A tryptophan on a strand of the target, a transthyretin-like family protein from Caenorhabditis, was the landmark of this binding site, which also took in nearby acidic residues and a strand near the C-terminus.

Target sequence: MKLFLAIFLIPVSFAWHGTVHVTGQLKCNGKPYADDLVQVWEHKFIGHEVWYEGWTDHNGNFSIEASGHEHGFAFAVYPYIWIPNYCNTQIEHGKPRCTKNLVQIYIPKEFISYANHPRVFNIGTIDLEKAEGKNFKSIEQFFGYHQECRSY

Starting minibinder, 72 residues: MRRRRRFTMTLEPVRVGGGRYVLGRLILHERVDGRHRRRVYRSWLVPAADVDDDFPARLFLVASREVRRRLR

Predicted structure:
């Protein structure tokens, strides 16, 4: 009588190393959203983790290669692009400049490589004045309360 | 060697036990030798009841004062 237990012994590589390559262009009112932040994060089982932070170039373009890990029962990674959106924001006397919203774009699983050969996920051109995202709204929307601020 | 440094403050909701809080973080963004780095300089955990429309500005002013001290 043969036990089926030997088939249950999978290779004990408990880490899922996912790699992505994301590209795109950001604009604000028809002009390049230049020299500003684009990040890749992972939605983990608990919390979120930054994989990489890049900046757009003079034409508002970005190209980011980033990677991260998961362990145990996490059979995949769930990475997303995260863009603090300062389009149509300005500094006021005595107040910092704060994001209109924070654009979140999950990376489709076919663009995630576990063999360090990711296909390029190109998001195209994003018009930030029209982009939807998470924002600071009201105390009643505590779970949607996301904001980033700066002095420039 | 010159580096570019930018500080931002992020605000995000968290739950600690049965309580609701906002996690504030002072973030350093820098480019050193063509590489991008992101570092958390300081964190605050603020009860949600203390958060209003002016809260981001108040916290950022405190954080900006600390940034100026640490850079010079």
């Amino acid at each position: 009588m043969k036990l089926f237990l030997a088939i249950f012994l999978i290779p004990v590589s408990f880490a899922w190393h996912g790699t992505v390559h994301v590209t795109g262009q950001l604009k604000c009112n028809g002009k390049p959203y230049a020299d500003d932040l684009v990040q890749v994060w992972e939605h983990k089982f608990i919390g979120h983790e930054v994989w990489y932070e890049g900046w757009t170039d003079h034409n508002g373009n970005f190209s980011i290669e980033a990677s991260g890990h998961e362990h145990g029962f996490a059979f995949a990674v769930y990475p997303y692009i995260w863009i603090p959106n300062y389009c149509n924001t300005q500094i006021e006397h005595g107040k910092p400049r704060c994001t209109k919203n924070l654009v979140q774009i999950y990376i489709p699983k076919e663009f995630i490589s576990y063999a360090n050969h990711p296909r390029v996920f190109n998001i195209g051109t994003i018009d930030l004045e029209k982009a939807e995202g998470k924002n600071f709204k009201s105390i009643e929307q505590f779970f949607g309360y996301h904001q980033e601020c700066r002095s420039y | 060697m010159r580096r570019r440094r930018r500080f931002t403050m992020t605000l995000e909701p968290v739950r600690v036990g049965g309580g609701r809080y906002v996690l504030g973080r002072l973030i350093l963004h820098e480019r050193v030798d063509g590489r991008h780095r992101r570092r958390v300089y300081r964190s605050w955990l603020v009860p949600a009841a203390d958060v209003d429309d002016d809260f981001p500005a108040r916290l950022f002013l405190v954080a900006s004062r600390e940034v100026r001290r640490r850079l010079r």

All structures and binding effects described here were computed, not measured. Each design mutated the best binder so far, called the template.

## Design 1: Pro13Tyr and Phe55Gly

Pro13, on the binder's first strand, rested against target Phe142 and Phe143, while binder Phe55, in the helix, had no lasting target contact. The variant's complex with the target was predicted to be far weaker than the template's. No reliable pose emerged. Glycine may have destabilized the helix, or tyrosine may have fitted poorly.

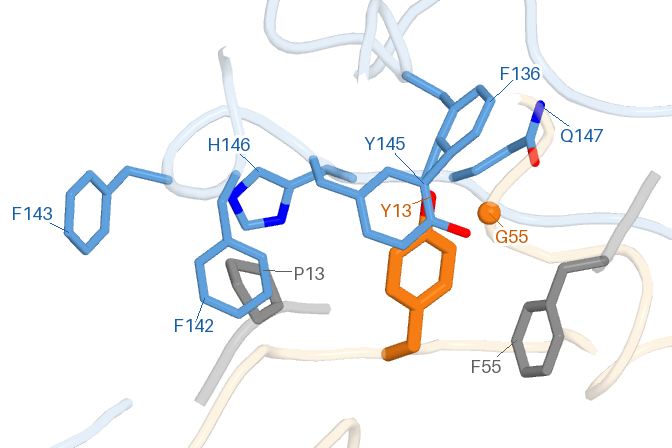
Pro13Tyr and Phe55Gly overlaid on the template's pose, with old side chains gray, new ones orange, and target Phe136, Phe142, Phe143 and Tyr145 blue. Each close-up shows one of several predicted models, with close polar atoms joined by dashes; a bond that most other predictions lack is treated as absent in the text.

## Design 2: Glu30Arg and Asp53Asn

Neither Glu30, on the binder's second strand, nor its loop residue Asp53 steadily touched the target. Think of this pair as a large predicted downgrade to binding. The variant could not be placed confidently, and contacts offered no explanation. Removing two acids from an arginine-rich binder may have strained its fold.

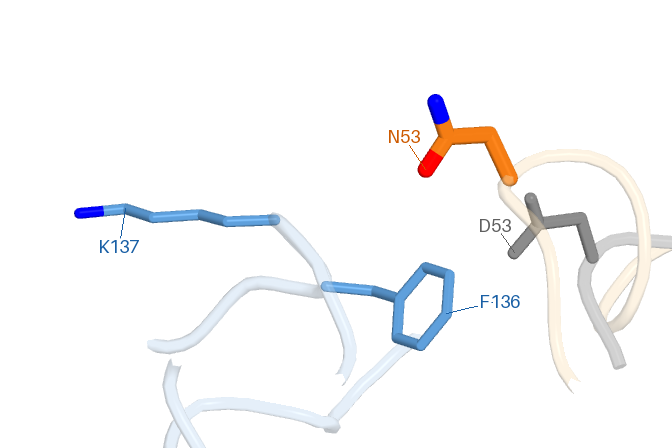
Asp53Asn with target Phe136 and Lys137.

## Design 3: His36Asn and Trp44Tyr

Binder His36, in a loop, lay along target Tyr52 through Trp55; binder Trp44, on the third strand, had no steady partner. This variant's binding was assessed as far stronger than the template's in the model, and both mutations were carried forward. Asn36 hydrogen-bonded to target Tyr52 and the Glu53 backbone, while Tyr44 stayed off the interface. The small amide plausibly suited this strand's polar groups, though neither mutation was tested alone.

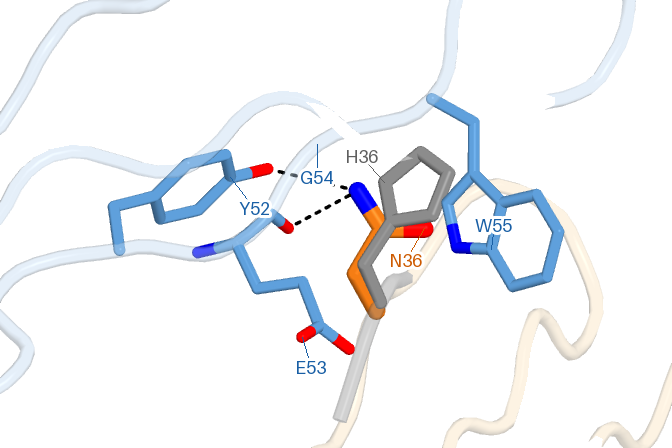
His36Asn with target Tyr52, Glu53, Gly54 and Trp55.

## Design 4: Pro13Trp and Phe60Trp

Binder Pro13 touched target Phe142, Phe143 and Tyr145, and Phe60 on the binder's helix met target Pro96, Arg150 and Ser151. The variant lost a great deal of predicted affinity. It had no dependable pose, perhaps because a bulky indole crowded one or both sites.

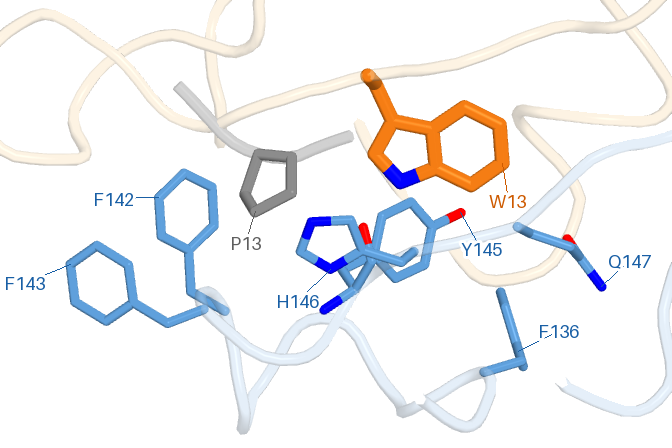
Pro13Trp overlaid on the template's pose, with target Phe142, Phe143 and Tyr145.

## Design 5: Arg37Pro and Arg38Lys

On the binder's third strand, Arg37 grazed target Glu53, while Arg38 formed a salt bridge with it and leaned on target Trp41 and Val50. By the model's reckoning, the variant was a far weaker binder than the template. Its placement was uncertain. Proline, lacking a backbone NH, may have disrupted the strand, and lysine lacks arginine's flat packing surface.

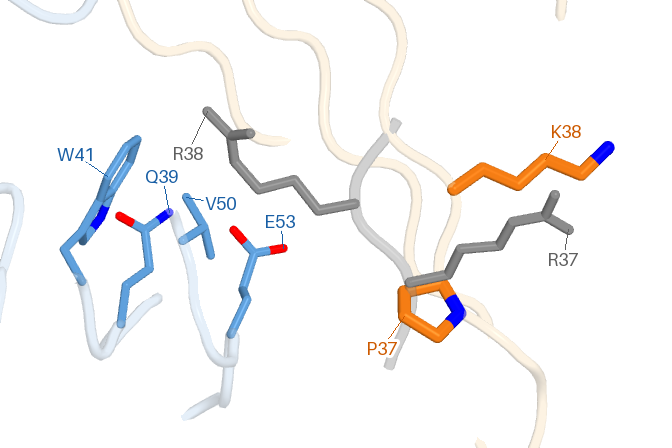
Arg37Pro and Arg38Lys overlaid on the template's pose, with target Gln39, Trp41, Val50 and Glu53.

## Design 6: Val22Phe and Ala48Phe

Val22, on the binder's second strand, touched target Tyr145, and binder loop residue Ala48 touched target Ile139 and Phe142. The mutations made predicted binding weaker. Both rings kept those partners and Phe22 also reached Ile139 and Phe142, but binder Arg6 lost its salt bridge to target Asp36. The added bulk may have shifted the binder.

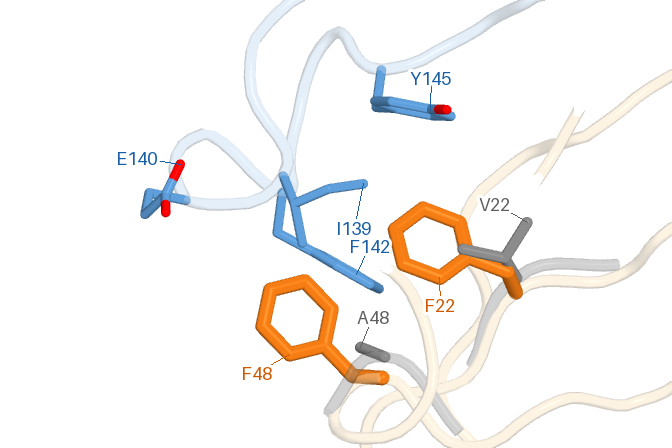
Val22Phe and Ala48Phe with target Ile139, Glu140, Phe142 and Tyr145.

## Design 7: Arg6Lys and Glu12Arg

On the binder's first strand, Arg6 bonded to the target's Asp35 backbone, paired with Asp36 and touched Trp55 and Arg150; binder Glu12 brushed target Tyr145 and His146. The modelled complex held about as tightly as the template's, and the template stayed. Lys6 kept the backbone bond without the salt bridge, and Arg12 hydrogen-bonded to His146. Loss and gain may have cancelled.

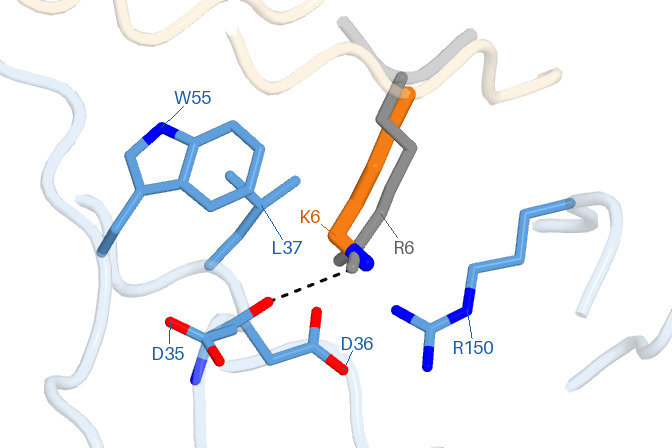
Arg6Lys with target Asp35, Asp36, Trp55 and Arg150.

## Design 8: Phe7Leu and Leu11Phe

On the same strand, binder Phe7 skimmed target Cys149 through Ser151, and binder Leu11 lay against target Gln147, bonded backbone to backbone. Think of these mutations as a predicted upgrade to binding; both entered the template. Leu7 gained a backbone hydrogen bond with Ser151. Phe11 kept the Gln147 contacts and reached target Tyr145 and Cys149. Longer strand pairing, broader packing or both probably helped.

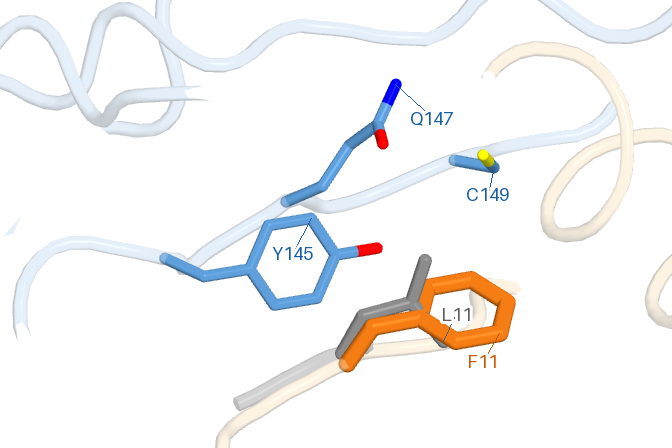
Leu11Phe with target Tyr145, Gln147 and Cys149.

## Design 9: Phe11Ile and Ala48Glu

Binder Phe11 spanned target Tyr145, Gln147 and Cys149, and binder Ala48 sat against target Ile139 and Phe142. The variant's computed binding was far weaker than the template's. Ile11 retained only Gln147, and Glu48 had no steady contact. Isoleucine probably lacked the ring's reach, and a carboxylate would be poorly suited to the nonpolar patch.

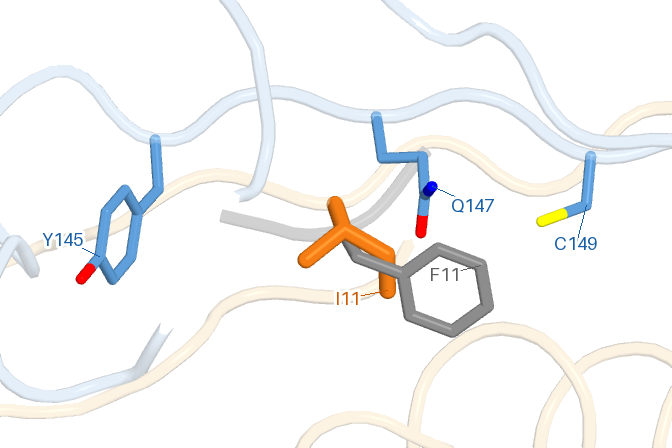
Phe11Ile with target Tyr145, Gln147 and Cys149.

## Design 10: Phe11Leu and Asn36His

These mutations restored two starting residues, replacing the ring that covered target Tyr145, Gln147 and Cys149 and the amide bonded to target Tyr52 and Glu53. The variant lost much of its predicted affinity. Leu11 held only Gln147, while His36 still bonded to Tyr52 but missed the Glu53 backbone. This supported the readings of designs 3 and 8 without separating the two positions.

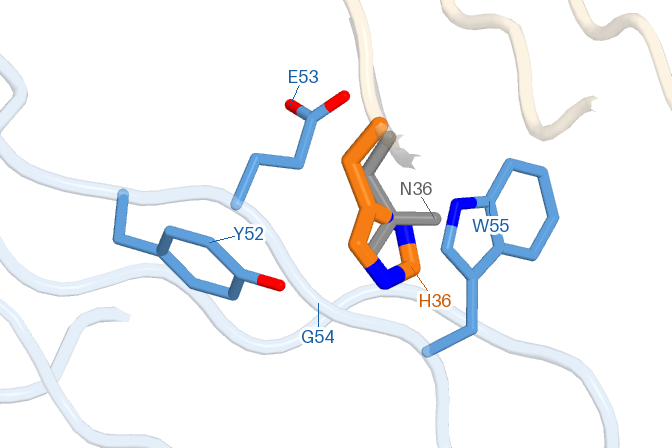
Asn36His with target Tyr52, Glu53, Gly54 and Trp55.

## Design 11: Leu7Asp and Glu12Ala

Binder Leu7 paired with the backbone of target Ser151, and binder Glu12 lightly touched target Tyr145 and His146. By the model's reckoning, this was a much weaker binder than the template. Asp7 lost the backbone bond, and Ala12 remained peripheral. Aspartate is a poor strand former and may have frayed the pairing.

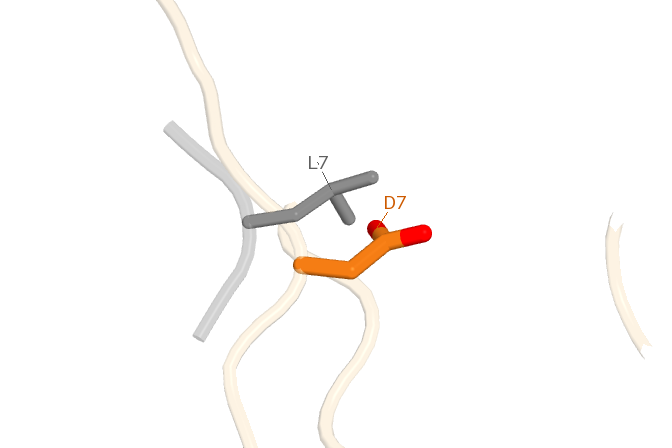
Leu7Asp, with no target residue close enough to draw.

## Design 12: Met9Ile and His29Tyr

Binder Met9 shared a backbone hydrogen bond with target Cys149. His29, on the binder's second strand, touched target Leu37 and hydrogen-bonded to target Glu53. The mutations made modelled binding far weaker. No trustworthy pose was found. Tyrosine may have been too long for the histidine's place, or branched isoleucine may have crowded the paired strands.

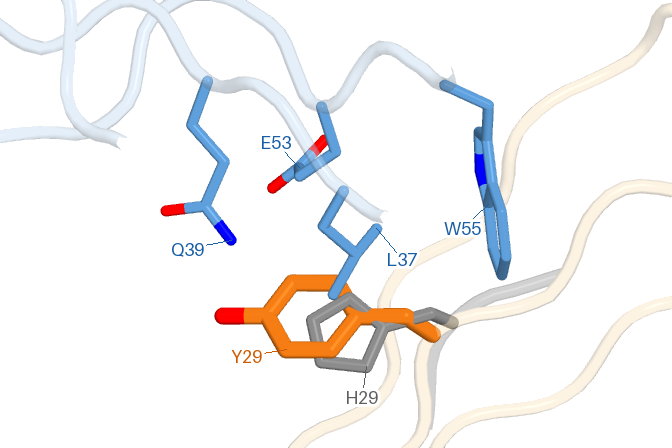
His29Tyr with target Leu37, Gln39, Glu53 and Trp55.

## Design 13: Glu30Ala and Arg37Lys

Binder Glu30 and Arg37 only grazed target Trp55 and Glu53, respectively. The complex was predicted to be about as tight as the template's, and neither mutation was kept. Ala30 had no steady contact and Lys37 still brushed Glu53, suggesting that these marginal positions tolerated mild changes.

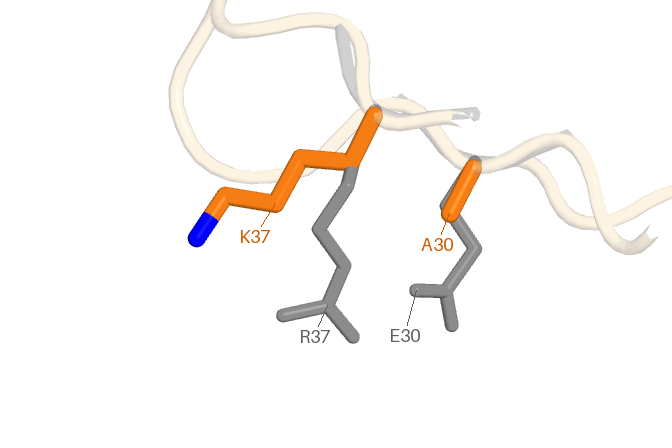
Glu30Ala and Arg37Lys, with no target residue near enough to show.

## Design 14: Arg31Phe and Arg37Asn

Arg31, on the binder's second strand, lay against target Trp55, and binder Arg37 skirted target Glu53. Think of this pair as a steep downgrade in predicted binding. Phe31 still touched Trp55, while Asn37 had no lasting contact. These small changes did not explain the drop, though losing two positive charges near an acidic surface may have mattered.

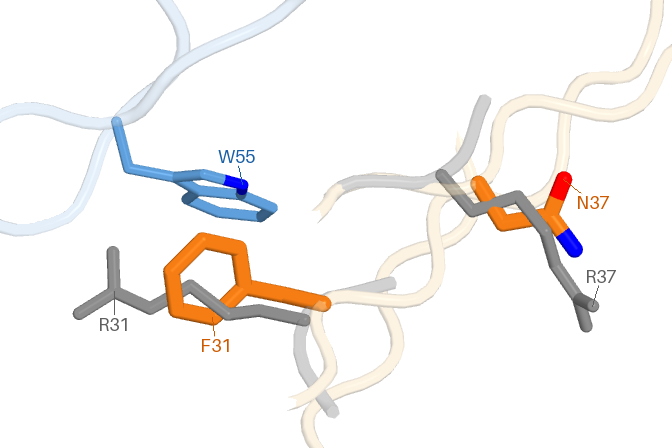
Arg31Phe and Arg37Asn with target Trp55.

## Design 15: Arg6Lys and Val51Glu

Binder Arg6 engaged target Asp35, Asp36, Trp55 and Arg150, and binder loop residue Val51 touched target Ile139. Binding of this variant was computed to be weaker than the template's. Lys6 again lacked the Asp36 salt bridge, and Glu51 left Ile139. Since lysine was tolerated in design 7, charge beside the nonpolar patch seemed the likelier cause, although Arg12 could have masked a cost there.

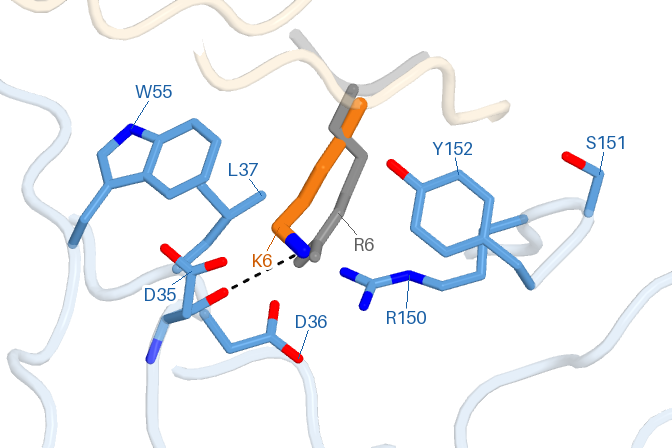
Arg6Lys with target Asp35, Asp36, Leu37, Trp55 and Arg150.

## Design 16: Leu7Phe and Tyr21Asn

Binder Leu7 held its backbone bond to target Ser151, while Tyr21, on the binder's second strand, scarcely reached target Phe142. The variant's predicted affinity fell sharply. Phe7 lacked the bond, Asn21 had no steady partner, and binder Phe11 no longer rested on target Cys149. As with aspartate at position 7, strand pairing may have suffered; asparagine could also have weakened the binder's own sheet.

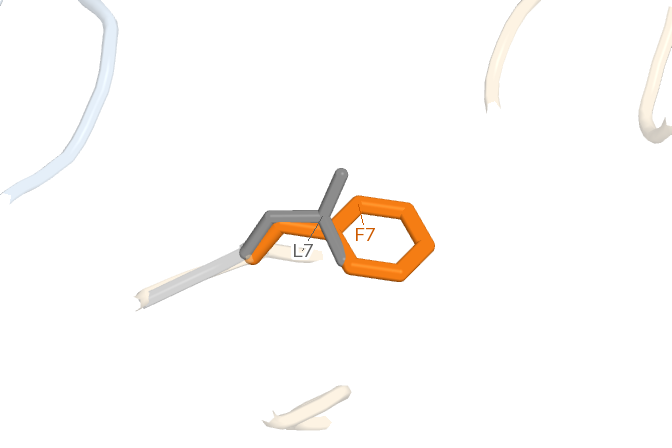
Leu7Phe, with no target residue within drawing range.

## Design 17: Glu12Ala and Val32Asp

Binder Glu12 brushed target Tyr145 and His146, and binder loop residue Val32 had no steady contact. By the model's reckoning, the variant was a stronger binder than the template, and it took over that role. Ala12 and binder Thr10 settled against Tyr145, and binder Phe11 gained a backbone bond with His146; Asp32 stayed off the target. Alanine may have let the strands draw closer, but it did not do so alongside Asp7 in design 11, and Asp32 could have acted indirectly.

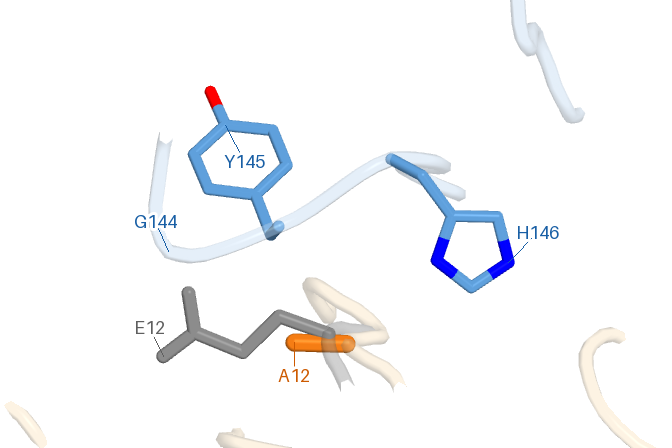
Glu12Ala with target Gly144, Tyr145 and His146.

## The final design and the target's preferences

Design 17 was the best overall, with a confidently modelled interface and far stronger predicted binding than the start. It carried Phe7Leu, Leu11Phe, Glu12Ala, Val32Asp, His36Asn and Trp44Tyr.

Final sequence: MRRRRRLTMTFAPVRVGGGRYVLGRLILHERDDGRNRRRVYRSYLVPAADVDDDFPARLFLVASREVRRRLR

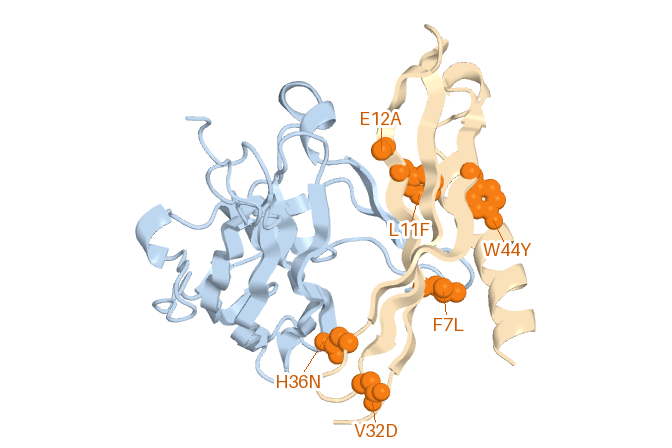
The final complex, with the target pale blue, the binder pale orange and side chains that differ from the start as orange spheres.

The predictions favored a binder strand paired with target His146 through Cys149, with Thr8 and Thr10 against target Glu148, Met9 bonded through its backbone, an aromatic ring at 11 and probably a small residue at 12. Designs with leucine at 7 fared best, although its bond to target Ser151 was not among the final contacts.

Around target Trp55, they favored hydrogen-bond donors and positive charge: binder Arg6 and Arg31 at target Asp35, binder His29 and Arg38 at target Glu53, and a small amide at 36 for that glutamate's backbone. On the binder's helix, nonpolar Ala57, Phe60 and Leu61 covered target Pro96.

Because mutations came in pairs, individual preferences remained inferences. The predictions argued against large aromatics at binder positions 13, 22 and 48, acids at 7, 48 and 51, larger rings at 29 and 60, removing positive charge near the target's acids, and proline or glycine where they could break a strand or helix.